# A minibinder against a bacterial TfoX/Sxy family protein

The target is a bacterial TfoX/Sxy family protein: MPPDPTLVIRLREACLPHGAVEKSMFGGLAFMVRGHMACGILGRDLMARVGPPAAAAALGRPGVRPMDFTGRPLAGYLYVGPAGTRTDRMLADWVRACVSFVGSLPPRTTGSPRRRAPGKKSGTAGVKAAKSGSRRSPRG

The starting binder has 74 residues: QLAFEDKPPDDLDDRDIEEIVRFGEARILERARRRLAVLFVYVMSVEGSPLVSPRAKRQLLELYREYLEVVERQ

A model of the two together, with the target as the first chain:
Amino acid sequence: MPPDPTLVIRLREACLPHGAVEKSMFGGLAFMVRGHMACGILGRDLMARVGPPAAAAALGRPGVRPMDFTGRPLAGYLYVGPAGTRTDRMLADWVRACVSFVGSLPPRTTGSPRRRAPGKKSGTAGVKAAKSGSRRSPRG
Amino acid sequence: QLAFEDKPPDDLDDRDIEEIVRFGEARILERARRRLAVLFVYVMSVEGSPLVSPRAKRQLLELYREYLEVVERQ
């Protein structure tokens, strides 16, 4: 099931000013901001990460439904049907809310977790001699 | 009840993925369309995560694709 081509074009335009990075996946499309998924498309619906207070406040709006896996809502995420994205202004408002929330989060690094600080140079404070000897250096 | 329900998707780890896959496979014929969106979010959230092994990422993606296939048959 490909994402709705018209909604794709519209969402790309709405996301462009925010510097979002587009990522494809089967059935859908995601827009990433600072390494977080801000919004996306699945079929004809918008997936929107607006954060928990905004999500709760929006549940009465046209086409808005909670996203849930077990019957419990995924906090901060909404599923927004065509009625909630009917105009480009409505879509831009959703995108702005998503980008605002995601922008408040710590950025996700793309760096390798492989980076280890060389902590062995701390002289006497915590000699990390990588030796298997029974080295107990109590320090004060 | 389920540990993964209490976590932002950014914080999921291998044990969460195992639980998600087990729960999702057992119930694939129910609410597939509703669950598909959360699975999409989970896949995207773990893609660059150092907390989730490549094997767990693949298992989650496979679950998502199974759900997508069910939804497409409707």

The binder's second helix lies across the target's strands, setting F40, V41 and M44 into a hydrophobic patch that includes target M25, A30, M37 and Y77. To one side, the first and second helices enclose target F69; to the other, the third helix covers target F26. The binder's acidic N-terminal loop reaches toward target R49, R72 and R108.

Every structure and binding effect here is computed, not measured. Each step starts from the best design so far, and only improvements carry forward.

## The third helix and the acidic loop

The R65H variant is predicted to engage the target less strongly than the starting design. Arginine and histidine both rest against target F26 from the third helix, so the contacts do not explain the loss.

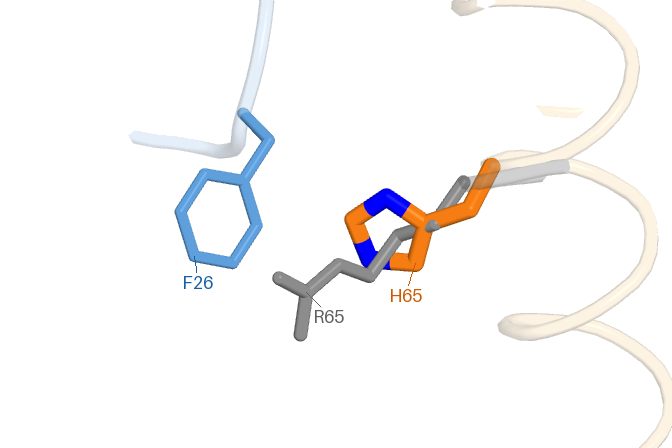
R65H beside target F26, with the old side chain in gray, the new one in orange and the target in blue. Only one of the repeated predictions is pictured each time, with dashes for its possible hydrogen bonds; the discussion ignores those that don't recur across predictions.

With D10E+L68Y, modelled binding suffers badly. Binder D10 hydrogen-bonds to target H36 and forms salt bridges with target R49 and R108, whereas the longer glutamate finds no stable partner. On the third helix, Y68 keeps the leucine's contact with target F26 and G27 and reaches target M1, hydrogen-bonding to its backbone. The lost salt bridges are the likelier cost, though the swaps are not tested separately.

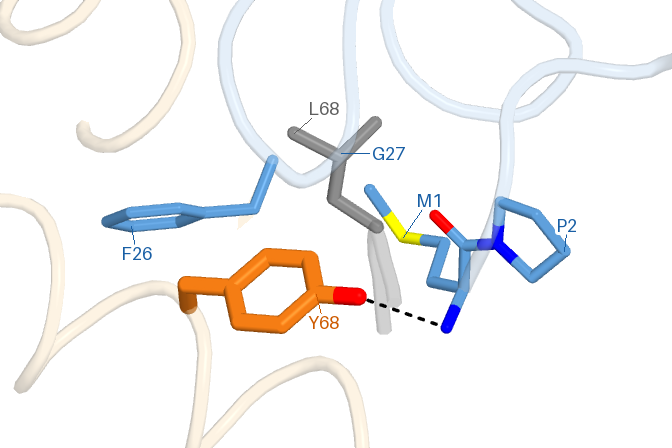
L68Y near target M1, P2, F26 and G27, with the old binder laid onto the new pose.

Checked computationally, Q59R looks like an upgrade, and it is carried forward. Neither side chain at this third-helix position makes a lasting contact with the target, so the interface offers no direct explanation.

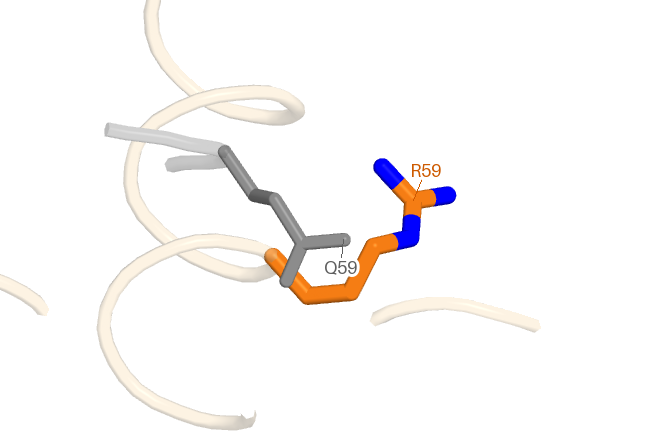
Q59R, with no target residue close enough to draw.

Next comes D10E+F23Y, and binding drops sharply in the model. Binder E10 again abandons the aspartate's salt bridges to target R49 and R108. In the first helix, F23 lies against target F69 and T70, but the tyrosine does not stay there, perhaps because its hydroxyl is hard to accommodate. Either loss could account for the drop.

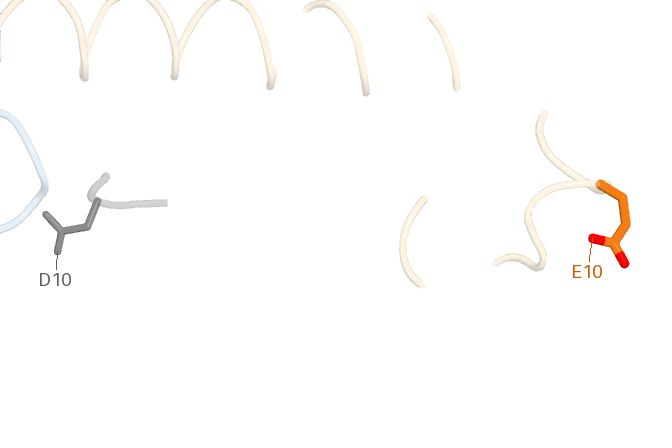
D10E, with the old binder laid onto the new pose and no target residue near enough to show.

D10E+L68Y, now on the design carrying R59, appears beneficial to predicted binding, and both swaps are kept. This time binder E10 hydrogen-bonds to target H36, leans on target H36 and R108, and forms a salt bridge with target R49. Binder Y68 covers target F26 and G27 and bonds to the backbone of target M1, while binder E5 gains hydrogen bonds to the backbone of target F69 and T70.

The same pair thus goes opposite ways on nearly identical designs. Whether E10 settles among the basic residues seems to be the difference, although the contacts do not show how R59 would influence that, and neither swap can take the credit alone.

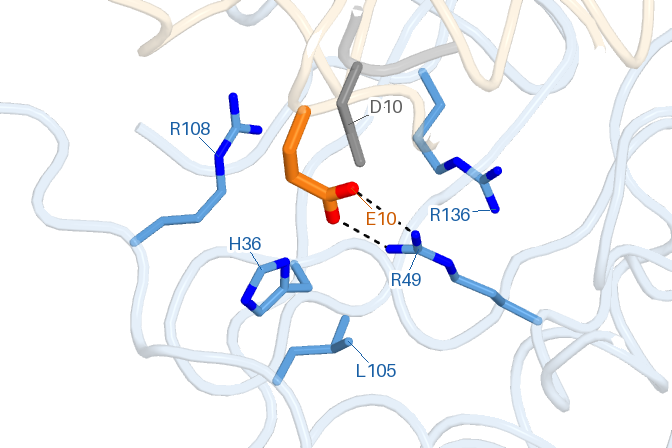
D10E among target H36, R49, L105 and R108.

D6N+E10D is worth a look, because it impairs computed binding. Binder D6 pairs with target R72, which the neutral asparagine only grazes. Aspartate at binder position 10 bridges to target R49 and R108 but gives up the glutamate's hold on target H36. The cost may lie in the lost charge, the shorter reach or both.

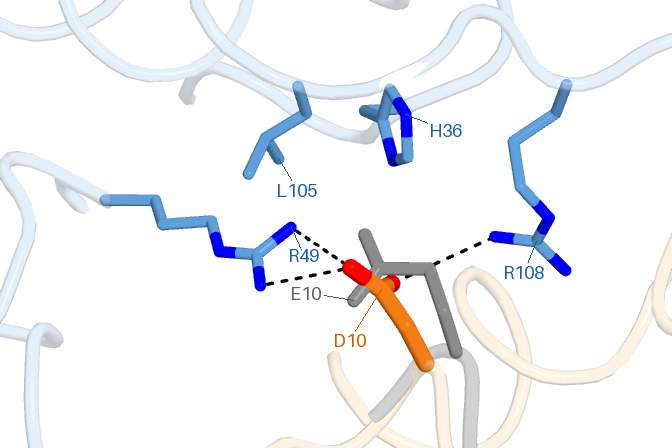
E10D with target H36, R49, L105 and R108.

The E10K variant is expected to engage the target far less strongly than the best design so far. The lysine keeps none of the contacts with target H36, R49 and R108, as one might expect of a positive charge facing arginines. The binder also shifts, and its F4 comes away from target F69 and T70.

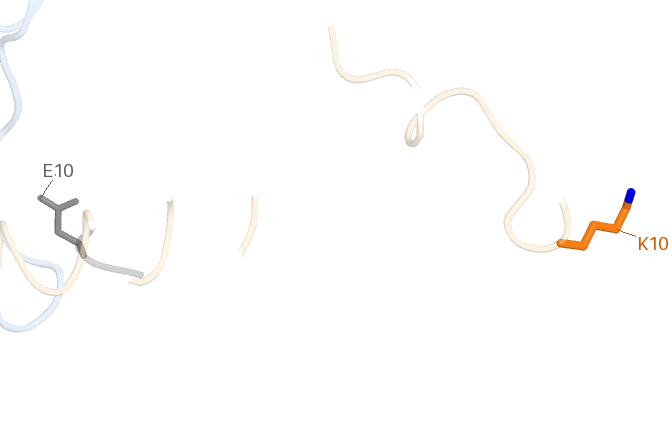
E10K, with the old binder superposed on the new pose and no target residue within drawing range.

## The hydrophobic center and its flanks

As for F40R, predicted binding suffers heavily. Binder F40 sits at the heart of the site, against target M25, G28, L29, A30, M37 and M47. Arginine retains only M25 and G28 of these and adds a hydrogen bond to the backbone of target F26. That bond is probably poor compensation for removing an aromatic ring from a greasy pocket and bringing a charge close to it.

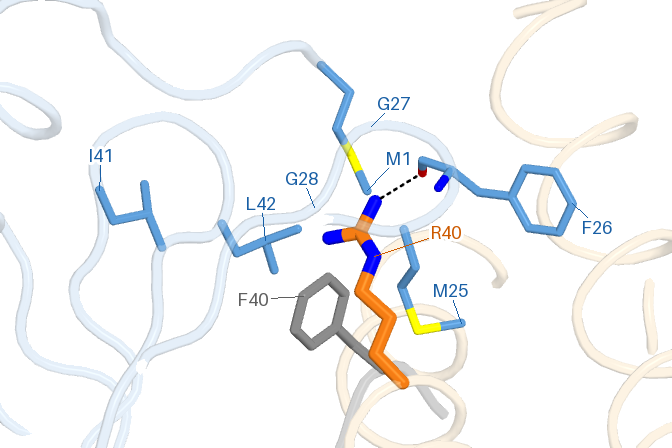
F40R with target M25, F26, G27, G28 and L42.

In the calculation, G24F looks like a downgrade. The first-helix glycine only brushes target F69, whereas phenylalanine presses against it. But the pose moves: binder F4 leaves target T70, and binder E5 loses its bonds to the backbone of that loop. The added bulk seems to displace existing interactions.

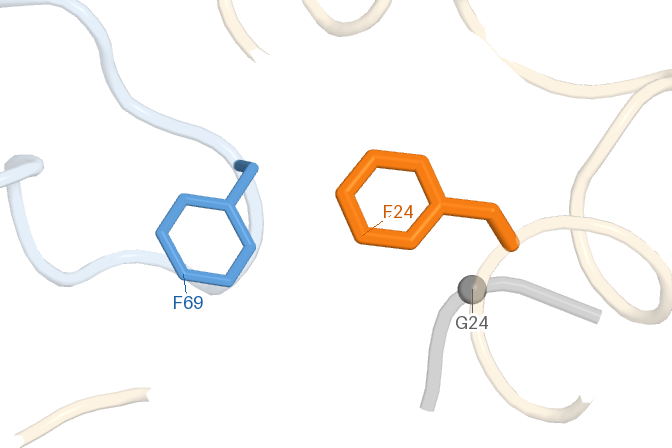
G24F next to target F69.

With E10F in place, binding drops, according to the model. The ring lies against target H36, R49 and R108, but it cannot supply the glutamate's hydrogen bond or salt bridge. Staying in contact without presenting a positive charge may be why it costs less than lysine.

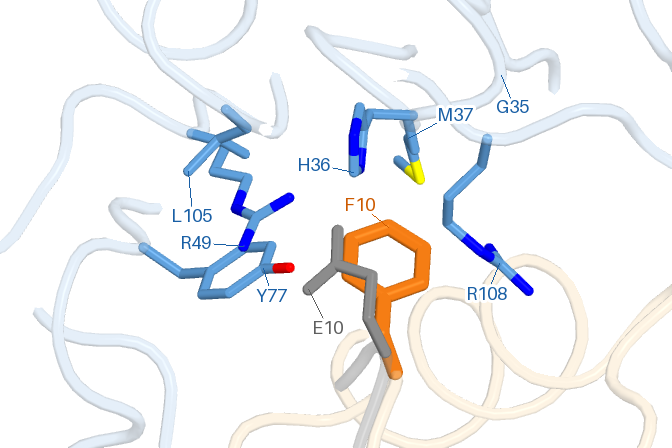
E10F amid target H36, R49, Y77 and R108.

Y64N appears strongly detrimental to modelled binding. Like the tyrosine, this third-helix asparagine touches target M25 and F26 and hydrogen-bonds to the F26 backbone. The binder shifts, however, and its F4 and E5 lose contacts with the target's F69 loop. Plausibly the short side chain reaches the same partners only by drawing the binder out of position.

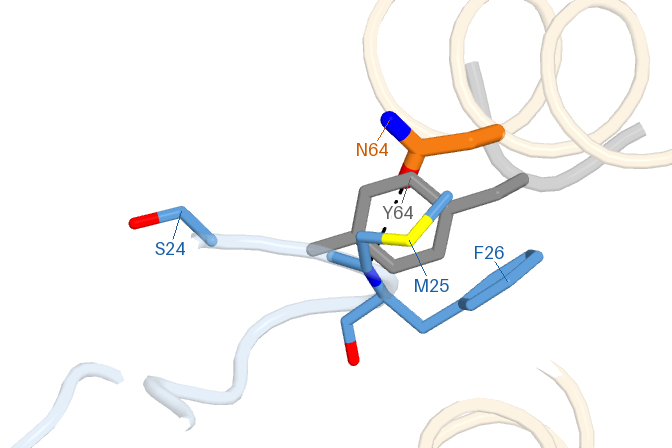
Y64N by target S24, M25 and F26, with the old binder laid onto the new pose.

S49P deserves a look, because it is predicted to impair binding severely. Binder S49, in the loop after the second helix, makes only glancing contact with target R108. The variant cannot be placed reliably on the target, so any explanation is tentative. Proline restricts the backbone and removes an amide hydrogen, which might upset this turn.

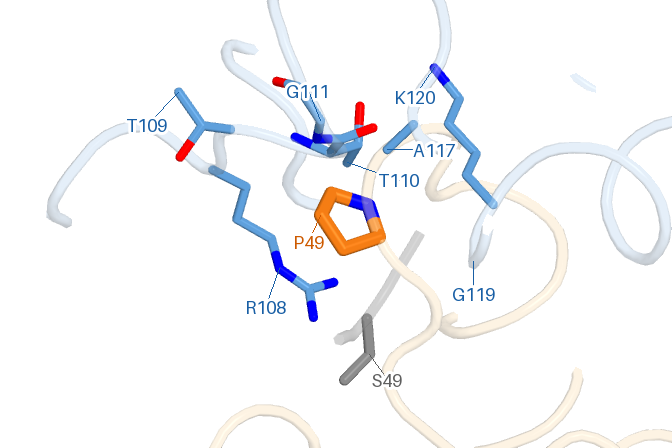
S49P near target R108, T109, T110 and G111, with the variant laid onto the earlier design's pose.

## The target's F69 loop

The I20F variant engages the target less strongly than the best design so far, in the prediction. Both first-helix side chains touch target F69, but with the larger ring present, binder F4 and E5 lose their contacts with that residue. As with G24F, this suggests that the space around it is already well filled.

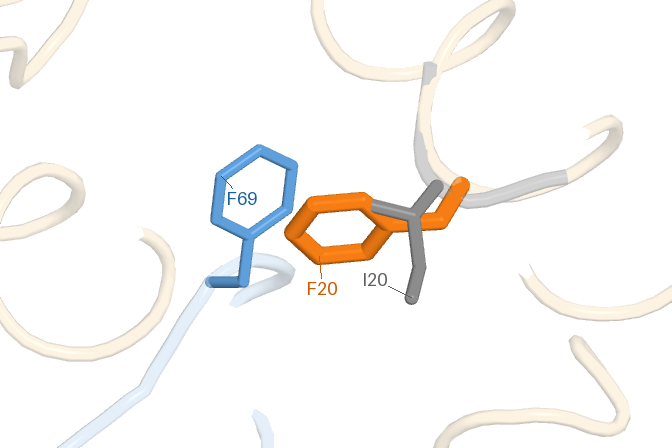
I20F alongside target F69.

In the case of E5D, computed binding is essentially unaffected, and glutamate stays. The shorter acid still touches and hydrogen-bonds to target T70, but gives up contact with target R72 and bonds to the backbone of target F69, T70 and A75. Those bonds therefore look dispensable, which cautions against blaming their loss alone for earlier declines.

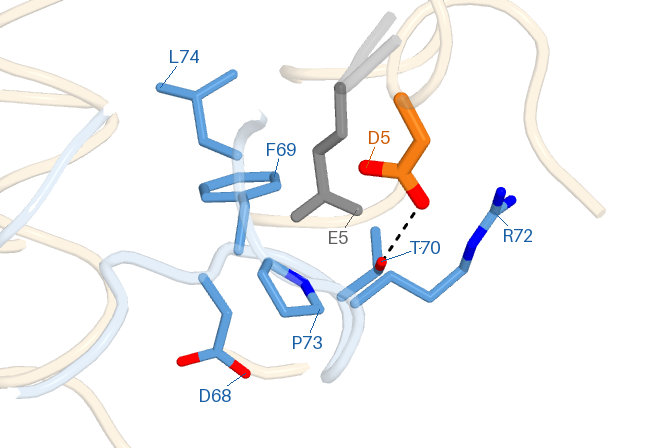
E5D along the target loop containing D68, F69, T70 and R72.

## The second helix along the strands

Checked in silico, E47R looks like a wash and is not kept. Binder E47 forms a salt bridge with target K23, while arginine merely skims target S24 and M25. That bridge apparently contributes little, perhaps because water competes for it, in contrast to the charge-sensitive site at binder position 10.

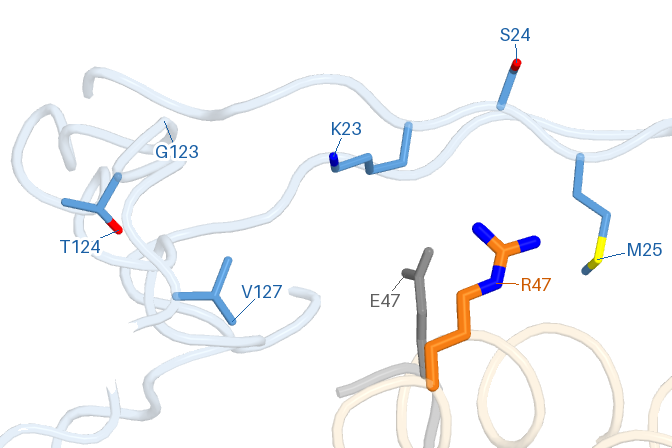
E47R near target K23, S24 and M25.

With A37P, binding rises in the model, and the swap is kept. The alanine touches only target Y79, whereas proline also reaches target L42 and M47. Binder E5 meanwhile trades bonds to the target backbone for a salt bridge with target R72. Proline often disrupts helices, but here its compact nonpolar ring seems to be tolerated and to fill the edge of the hydrophobic patch.

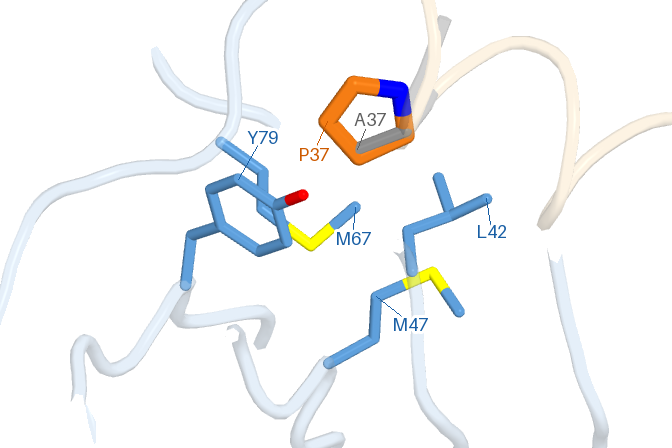
A37P among target L42, M47, M67 and Y79.

## The interface as a whole

The best design overall carries D10E+A37P+Q59R+L68Y. It is predicted to bind far better than the start, and its interface is modelled with confidence.

Its sequence is: QLAFEDKPPEDLDDRDIEEIVRFGEARILERARRRLPVLFVYVMSVEGSPLVSPRAKRRLLELYREYYEVVERQ

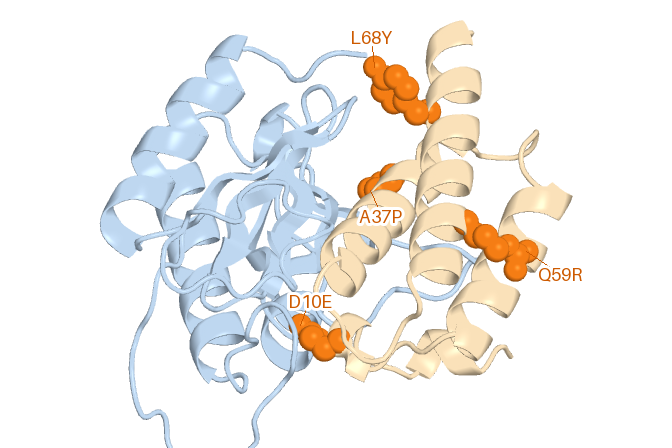
The final complex, with the target in pale blue, the binder in pale orange and the side chains changed from the start as orange spheres.

The predictions favor a nonpolar second helix over the target's strands, with an aromatic ring at binder position 40 and a compact proline at 37. On the third helix, they prefer tyrosine to asparagine at 64 and arginine to histidine at 65, both against target F26. Binder Y68 is supported only together with E10, and binder R59 helps for no reason visible in the contacts.

Binder position 10 is best served by an acid that actually seats against target H36, R49 and R108. Binder position 5 tolerates a shorter acid, and 47 even a reversed charge. Around target F69, the models favor leaving binder I20 and G24 as they are, and probably F23 too. They disfavor extra bulk there, positive charge at binder positions 10 or 40 and, less certainly, proline in the binder's loop at 49.